# Reading mutations in a minibinder against 3-methyladenine DNA glycosylase

The starting design is a 66-residue minibinder that rests two helices and their connecting loop against its target, the DNA repair enzyme 3-methyladenine DNA glycosylase.

Target sequence: MRFSEIHERAIARKGGVEELNARLPTPPPASALEQRSDDRYLAEMTCCVFKAGFVWRVIDKKWPDFEVAFHGFVPAYWQQVPPDVLETLACDERIVRNLQKIRTVPENARMIMDTVHTHGSFGAFLRQWPSSDQAGLLLWFKRHGSRLGGNSAQYFLRRVGWDGFIMSNDVIRVLRQAKLLDASTSSKKGLYQVQEAFNAWHEETGLPYSQLSRITSYSIDG

Starting binder sequence: MTKEEFIKSLEDALEWLKLDLKKAKKGEAEPPEEERDWFEGTGVTYEEALEKSINYVEDLIKKAKQ

Structure prediction before any mutation:
Amino acid sequence: MRFSEIHERAIARKGGVEELNARLPTPPPASALEQRSDDRYLAEMTCCVFKAGFVWRVIDKKWPDFEVAFHGFVPAYWQQVPPDVLETLACDERIVRNLQKIRTVPENARMIMDTVHTHGSFGAFLRQWPSSDQAGLLLWFKRHGSRLGGNSAQYFLRRVGWDGFIMSNDVIRVLRQAKLLDASTSSKKGLYQVQEAFNAWHEETGLPYSQLSRITSYSIDG
Amino acid sequence: MTKEEFIKSLEDALEWLKLDLKKAKKGEAEPPEEERDWFEGTGVTYEEALEKSINYVEDLIKKAKQ
Repeated sequence: MRFSEIHERAIARKGGVEELNARLPTPPPASALEQRSDDRYLAEMTCCVFKAGFVWRVIDKKWPDFEVAFHGFVPAYWQQVPPDVLETLACDERIVRNLQKIRTVPENARMIMDTVHTHGSFGAFLRQWPSSDQAGLLLWFKRHGSRLGGNSAQYFLRRVGWDGFIMSNDVIRVLRQAKLLDASTSSKKGLYQVQEAFNAWHEETGLPYSQLSRITSYSIDG
Repeated sequence: MTKEEFIKSLEDALEWLKLDLKKAKKGEAEPPEEERDWFEGTGVTYEEALEKSINYVEDLIKKAKQ
């Protein structure tokens, strides 16, 4: 399926080209990834982990308290934090008291610090990973991160400005109806089928992956 | 923030969540657009997220009043 067909459907559904364009993400330049410090990456990972299963405004309202409780999310501190600090946080009313989610902070801090040792910063690590291989990056997060499998990593990437797609139900439906996807998106095969479709659409249009993803989701009735 | 102000902020949030849950059960509420892809991709409906959020806030209020 050519992307022009999907694009015209999205335009019609959103009431015109200007209305659609007002709803599209504008990915920042790739240099912005390196300008974001490692503590801001850990904070965003943690935010995505804690938002799972909640209405976002509950977490967003408490976020200033999270920043205080987690001491600004400095990865060098959290990677080696004593276990009793985590136990104390599990009783801390300033945050959502979920020990399993709290434990992701030192685990993801260690992951970040490993990339700092090899790439200088987590931002440099992300910047060098091409958007044409988001599938490989998602598998990397699944292997090396804590609770960063599934959609959490896709949303984390969107929130930090890495140019990628989100495999929403609407996006998946469009790909299946176009016969571009016939495997589970949780499988390696399915994930690379999605990547191949978005790579072809990027080649056709020159549009950022984040915009291709959003337009695709708007092209179907939801 | 005082204990009373904390409890009041939780009660306000709970009221908003309960109103939106009633609307969601009637098909009259949707998550904000930026959250929509999140819920669709996680397998958690907006109604389910509202219910979990309500339970969490109710537990906080109960403990704060002890």

The binder's first helix lays W16 and L17 against target V55, R57 and V58. Its second helix covers target G53, F54 and V55, with binder Y56 reaching target V96. In the loop, binder W38 sits among target K51, A52, W56, S152 and Y155.

All structures here are computed, and each verdict on binding is a prediction from the modeled interface, not a measurement. Each mutant is built from and compared with the parent sequence, meaning the best design so far. Residues belong to the binder unless labeled as the target's.

## 1. D37E+K63Q

D37E+K63Q leaves predicted binding about the same. The longer E37 trades contact with target S168 for salt bridges to target R158 and R214, while Q63 replaces a like-charge pairing with a hydrogen bond to target R97. E33 stops packing against target Y218. Attractive new contacts need not add up to an advantage, and the parent sequence stays.

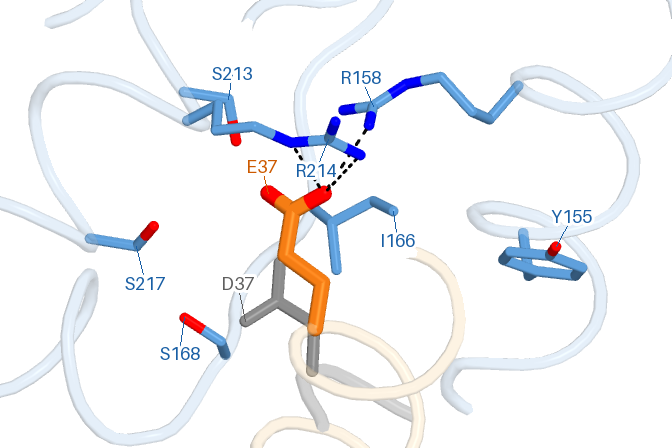
D37E near target R158, S168 and R214, with the old side chain gray, the new one orange and target residues blue. Throughout, dashed lines are the polar contacts of just the one model drawn; the text goes by what most predictions agree on, which may be fewer bonds.

## 2. W38F+F39Q

W38F+F39Q gives a large predicted gain. The smaller F38 ring keeps most of tryptophan's packing, and its backbone adds a hydrogen bond to target N151. Where F39 only grazed the surface, Q39 hydrogen-bonds to the backbone of target K51, G53 and F54, suggesting that an amide suits these exposed polar groups. Both mutations enter the parent sequence, their separate contributions unknown.

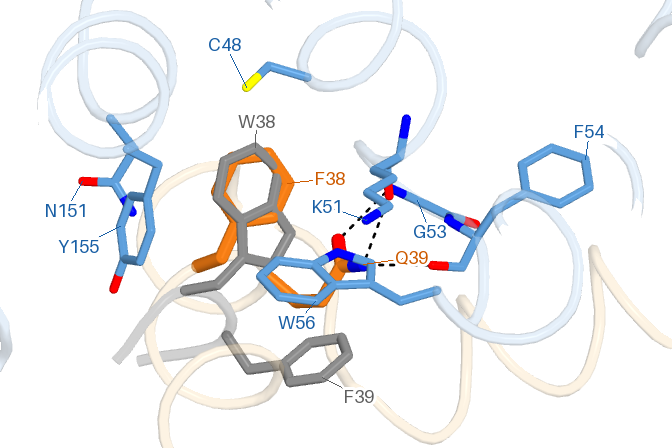
W38F+F39Q among target K51, G53, F54, W56, N151 and Y155.

## 3. S53I

S53I is predicted to bind far worse. Serine hydrogen-bonds to the backbone of target V55, whereas isoleucine has no hydroxyl and leans on target F54 and V58. L17 also loses target V55 and V58, so the added bulk probably disturbs neighboring packing as well.

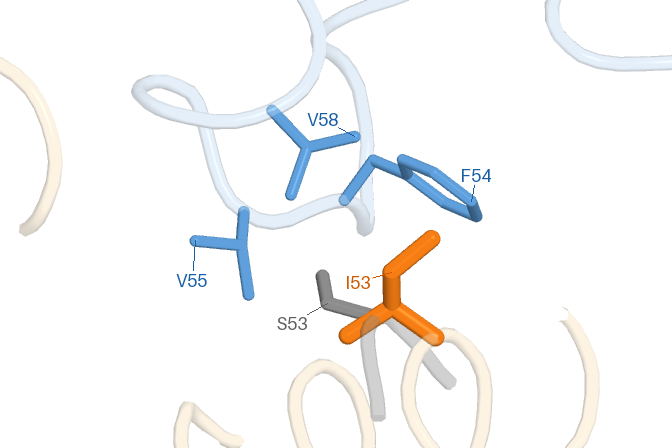
S53I beside target F54, V55 and V58.

## 4. E34I+A49V

E34I+A49V brings a predicted loss. I34 touches target W56 and Y155 just as glutamate did. V49 retains target G53 and F54 and adds target V55, but V44 and K52 lose their contacts with that loop. Crowding by valine is plausible, though either mutation could be responsible.

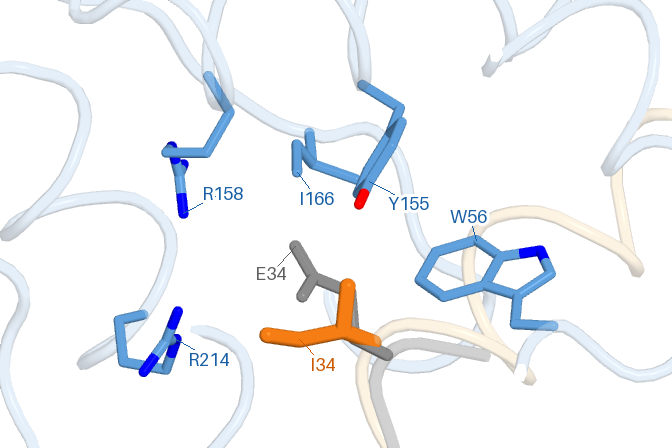
E34I beside target W56 and Y155.

## 5. Q39Y

With Q39Y, the predicted loss is large. Tyrosine keeps the hydrogen bond to the backbone of target F54 but gives up those to target K51 and G53, and nearby E34 and E35 lose contacts too. A bulky phenol apparently cannot reproduce the bonding of glutamine's amide.

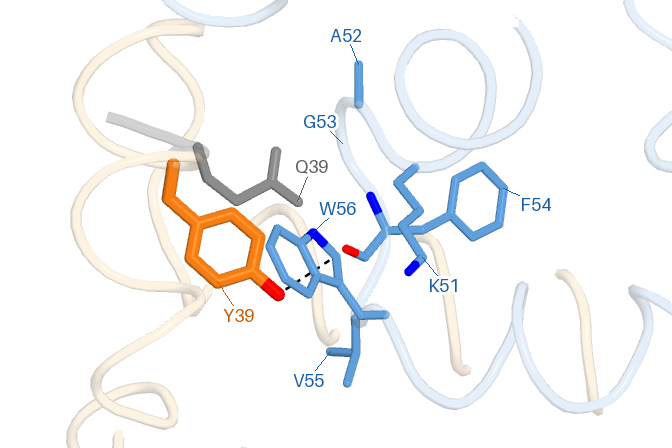
Q39Y near target K51, G53 and F54.

## 6. D37G+S53E

The D37G+S53E mutant is predicted to bind far worse. It has no reliable modeled placement, so its contacts cannot be read. In the parent sequence, D37 touches target S168 and S53 bonds to the backbone of target V55. Given S53I, a larger residue at 53 is a reasonable suspect.

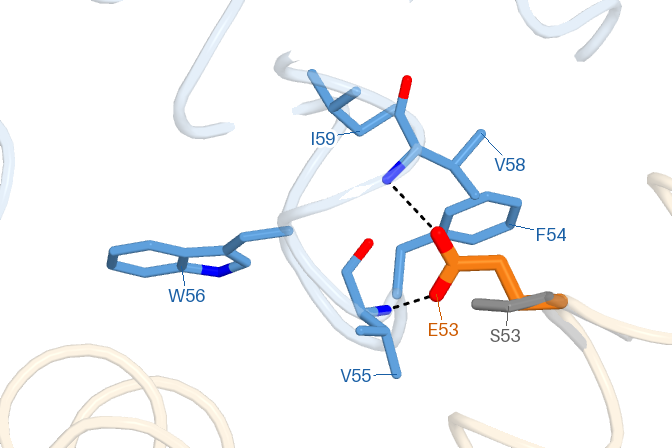
S53E near target F54, V55 and V58.

## 7. G41S+D59L

A predicted loss follows from G41S+D59L. Serine rests against target N151, which glycine only brushed, while F38 loses its backbone hydrogen bond to that residue. Leucine removes the salt bridge from D59 to target R97 and offers no lasting contact in return. Either change could account for the result.

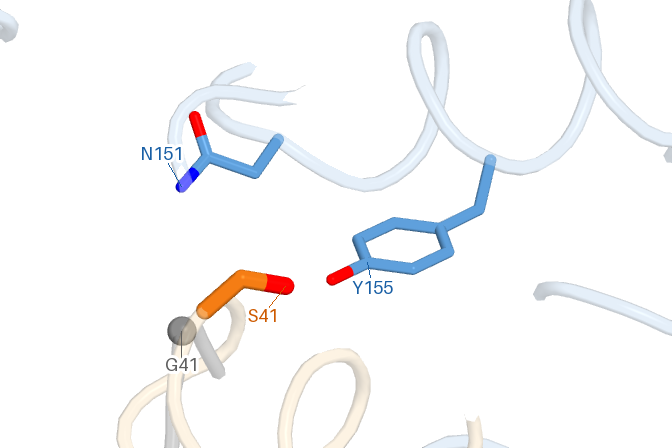
G41S beside target N151 and Y155.

## 8. Q39K

Q39K is predicted to bind worse. Of glutamine's backbone partners, lysine retains only target F54, and F38 loses its backbone bonds to target N151 and Y155. Length and polarity seem insufficient here: lysine's side chain only donates hydrogen bonds, while glutamine's can also accept them.

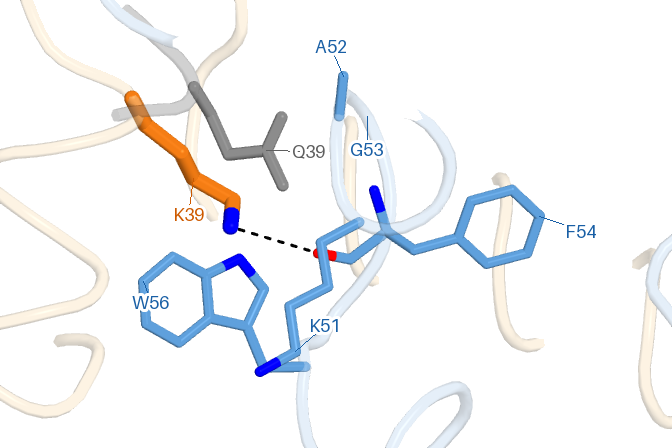
Q39K near target K51, G53 and F54.

## 9. F38W+A49Q

F38W+A49Q produces a predicted loss. Tryptophan picks up target S152 but loses target K51 and A52, along with the backbone bond to target N151. Q49 covers target G53 and F54 as alanine did. This is consistent with phenylalanine fitting better, although enlarging position 49 may also carry a cost.

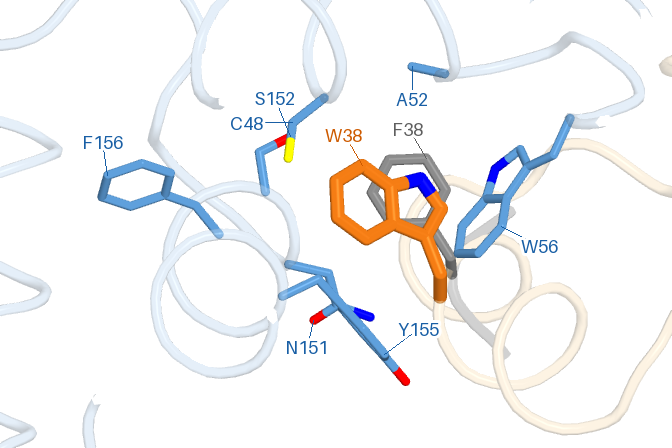
F38W among target A52, W56, N151, S152 and Y155.

## 10. W16E+E35K

For W16E+E35K, the outcome is a large predicted loss, with no dependable bound arrangement. Previously, W16 lay against target V55 and R57, and E35 hydrogen-bonded to the backbone of target W56. Lysine cannot replace glutamate as an acceptor, which may matter, but its effect is not isolated.

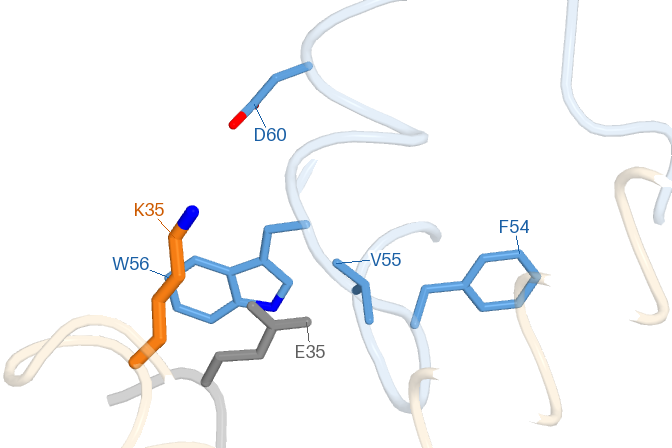
E35K near target F54, V55 and W56.

## 11. E34S+G41S

E34S+G41S is predicted to bind far worse. In the parent sequence, E34 lies against target W56 and Y155, and G41 skims target N151. The mutant's position on the target is too uncertain for contacts to explain the result. G41S is shared with mutant 7, but neither case tests it alone.

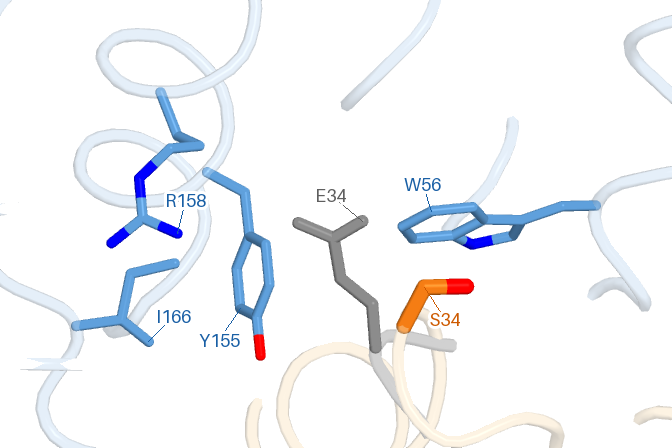
E34S near target W56 and Y155.

## 12. F6Y

F6Y yields a predicted gain and joins the parent sequence. On the first helix, phenylalanine made no consistent target contact, and tyrosine only just reaches target K62. Its hydroxyl may suit this polar edge, but so faint a contact does not explain the gain.

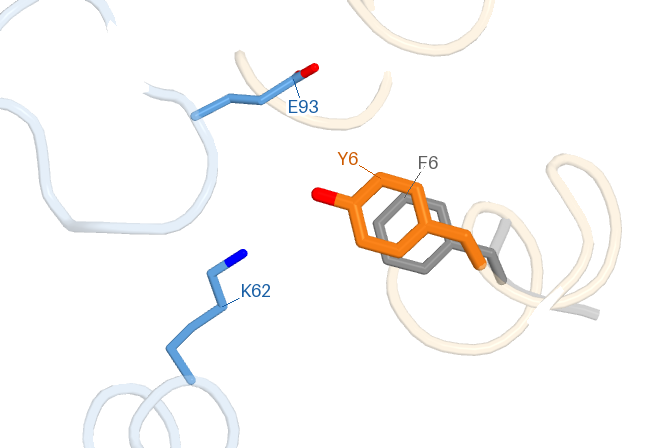
F6Y near target K62 and E93.

## 13. W16S+Y56W

W16S+Y56W is predicted to bind better. S16 exchanges tryptophan's packing for a hydrogen bond to target R57, which also gains a salt bridge from D20. The larger binder W56 keeps target F54, V58 and V96 and extends to target K62, F66 and I95. Polar pairing, broader packing or both may help, and both mutations are carried forward.

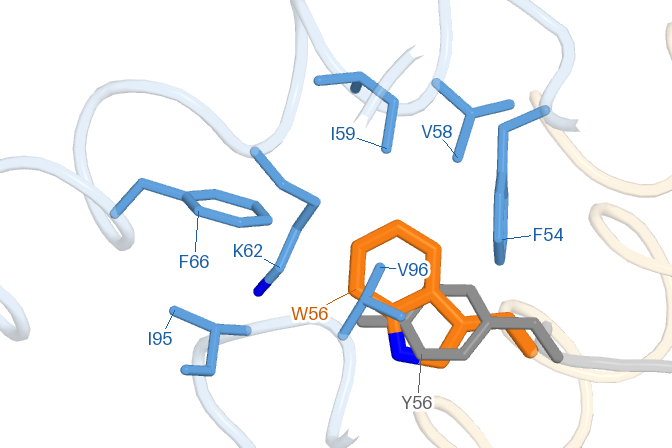
Y56W among target F54, V58, K62, F66, I95 and V96.

## 14. E35M+L50Y

E35M+L50Y leads to a large predicted loss. Methionine lies against target V55 and W56 but lacks glutamate's hydrogen bond to the target backbone, and F38 loses its backbone bonds too. Y50 touches target V55 as leucine did. The missing carboxylate is the likelier cause, though tyrosine's bulk may contribute.

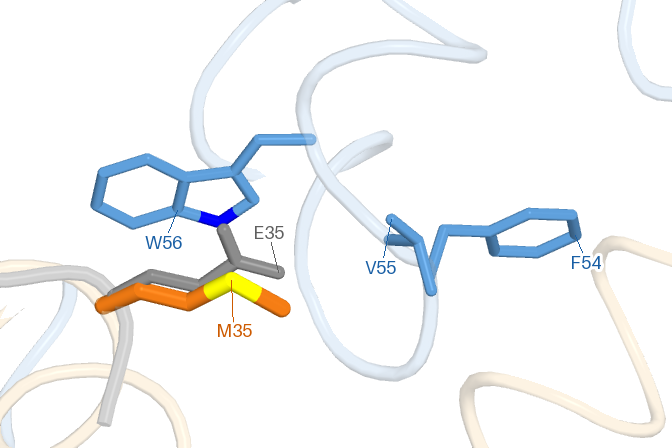
E35M beside target F54, V55 and W56.

## 15. S9F+D37Y

The S9F+D37Y mutant is predicted to bind worse. F9 makes fuller contact with target K61 than serine did, and Y37 preserves aspartate's contacts with target N151 and S168. However, A13 loses target K61, and F38 loses its backbone bonds to target N151 and Y155. The added rings may displace their neighbors.

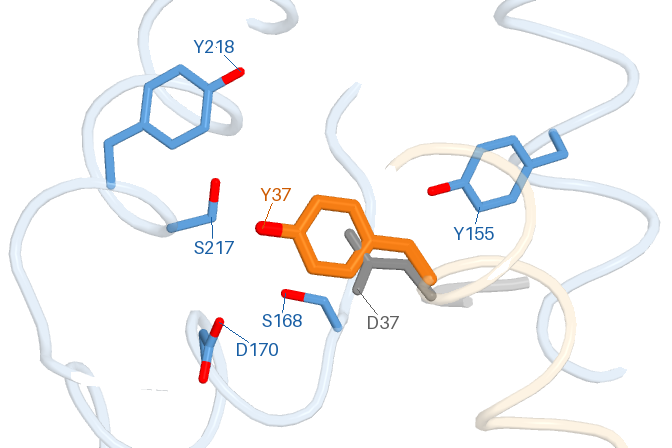
D37Y near target Y155, S168 and D170.

## 16. D37G+W56Y

D37G+W56Y gives a predicted gain and becomes the parent sequence. G37 trades contacts with target N151 and S168 for a backbone hydrogen bond to target Y155, and E33 gains a salt bridge to target R214. Binder Y56 returns to the smaller patch of target F54, V58 and V96. Glycine's flexibility may let the loop settle, though the pair shares the credit. Its tolerance here also points toward S53E as the problem in mutant 6.

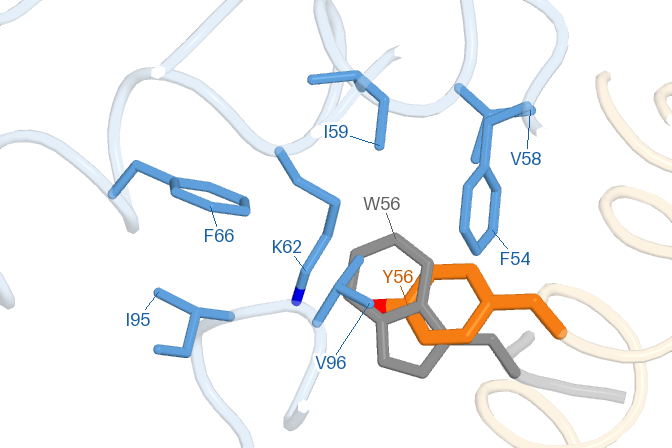
W56Y among target F54, V58, K62, F66 and V96.

## 17. E35F

E35F causes a large predicted loss. Glutamate lay against target V55 and W56 and bonded to the latter's backbone, whereas phenylalanine merely grazes target F54 and W56. The salt bridge from E33 to target R214 also disappears. This single mutation is the clearest evidence that position 35 favors a slender hydrogen-bond acceptor.

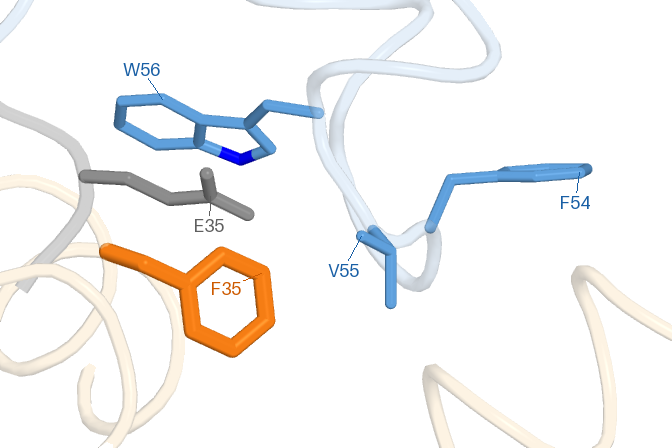
E35F beside target F54, V55 and W56.

## 18. E34P+Q39D

E34P+Q39D is predicted to bind far worse, and the binder shifts on the target. D39 loses glutamine's bonds to the target backbone and ends up just within reach of target N169. Position 34 moves from the fringe of target W56 and Y155 onto target R214. Aspartate may be too short, and proline may constrain the loop.

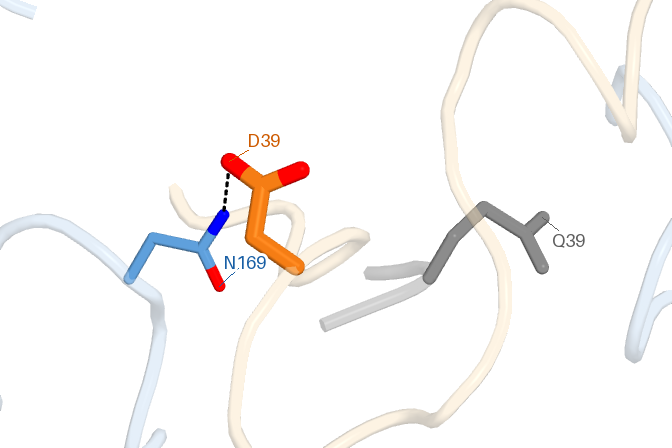
Q39D near target N169, with the old binder overlaid on the new pose.

## What the predictions favor

The best design is mutant 16, which carries F6Y+W16S+D37G+W38F+F39Q. It is predicted to bind far better than the start, with a confidently modeled interface.

Final binder sequence: MTKEEYIKSLEDALESLKLDLKKAKKGEAEPPEEERGFQEGTGVTYEEALEKSINYVEDLIKKAKQ

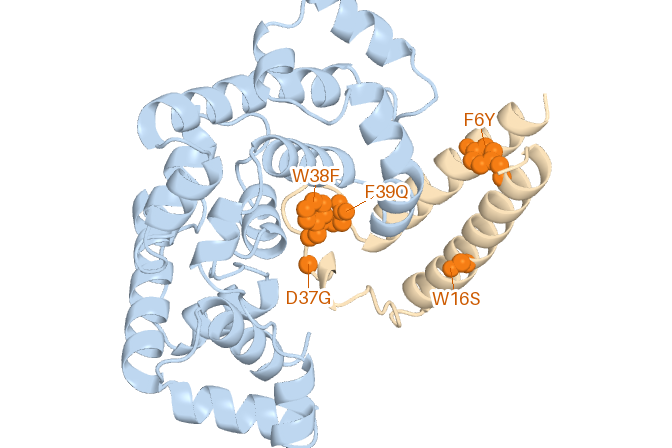
The final complex, with the target pale blue, the binder pale orange and side chains that differ from the start as orange spheres.

The predictions favor a binder that hydrogen-bonds to the target backbone from K51 to W56, using glutamate at binder position 35, glutamine at 39 and a small serine at 53. Single mutations support each choice. Hydrophobic packing surrounds these bonds: F38 meets target W56 and Y155, Y56 meets target F54, V58 and V96, and L17, Y46 and L50 gather around target V55.

Tyrosine is favored over phenylalanine at 6. With less certainty, because they were changed in pairs, the predictions also favor serine at 16, phenylalanine at 38, glycine at 37 and 41, and alanine at 49. Above all, they argue against trading the polar side chains at 35, 39 and 53 for hydrophobic bulk or a different charge, even when new contacts appear elsewhere.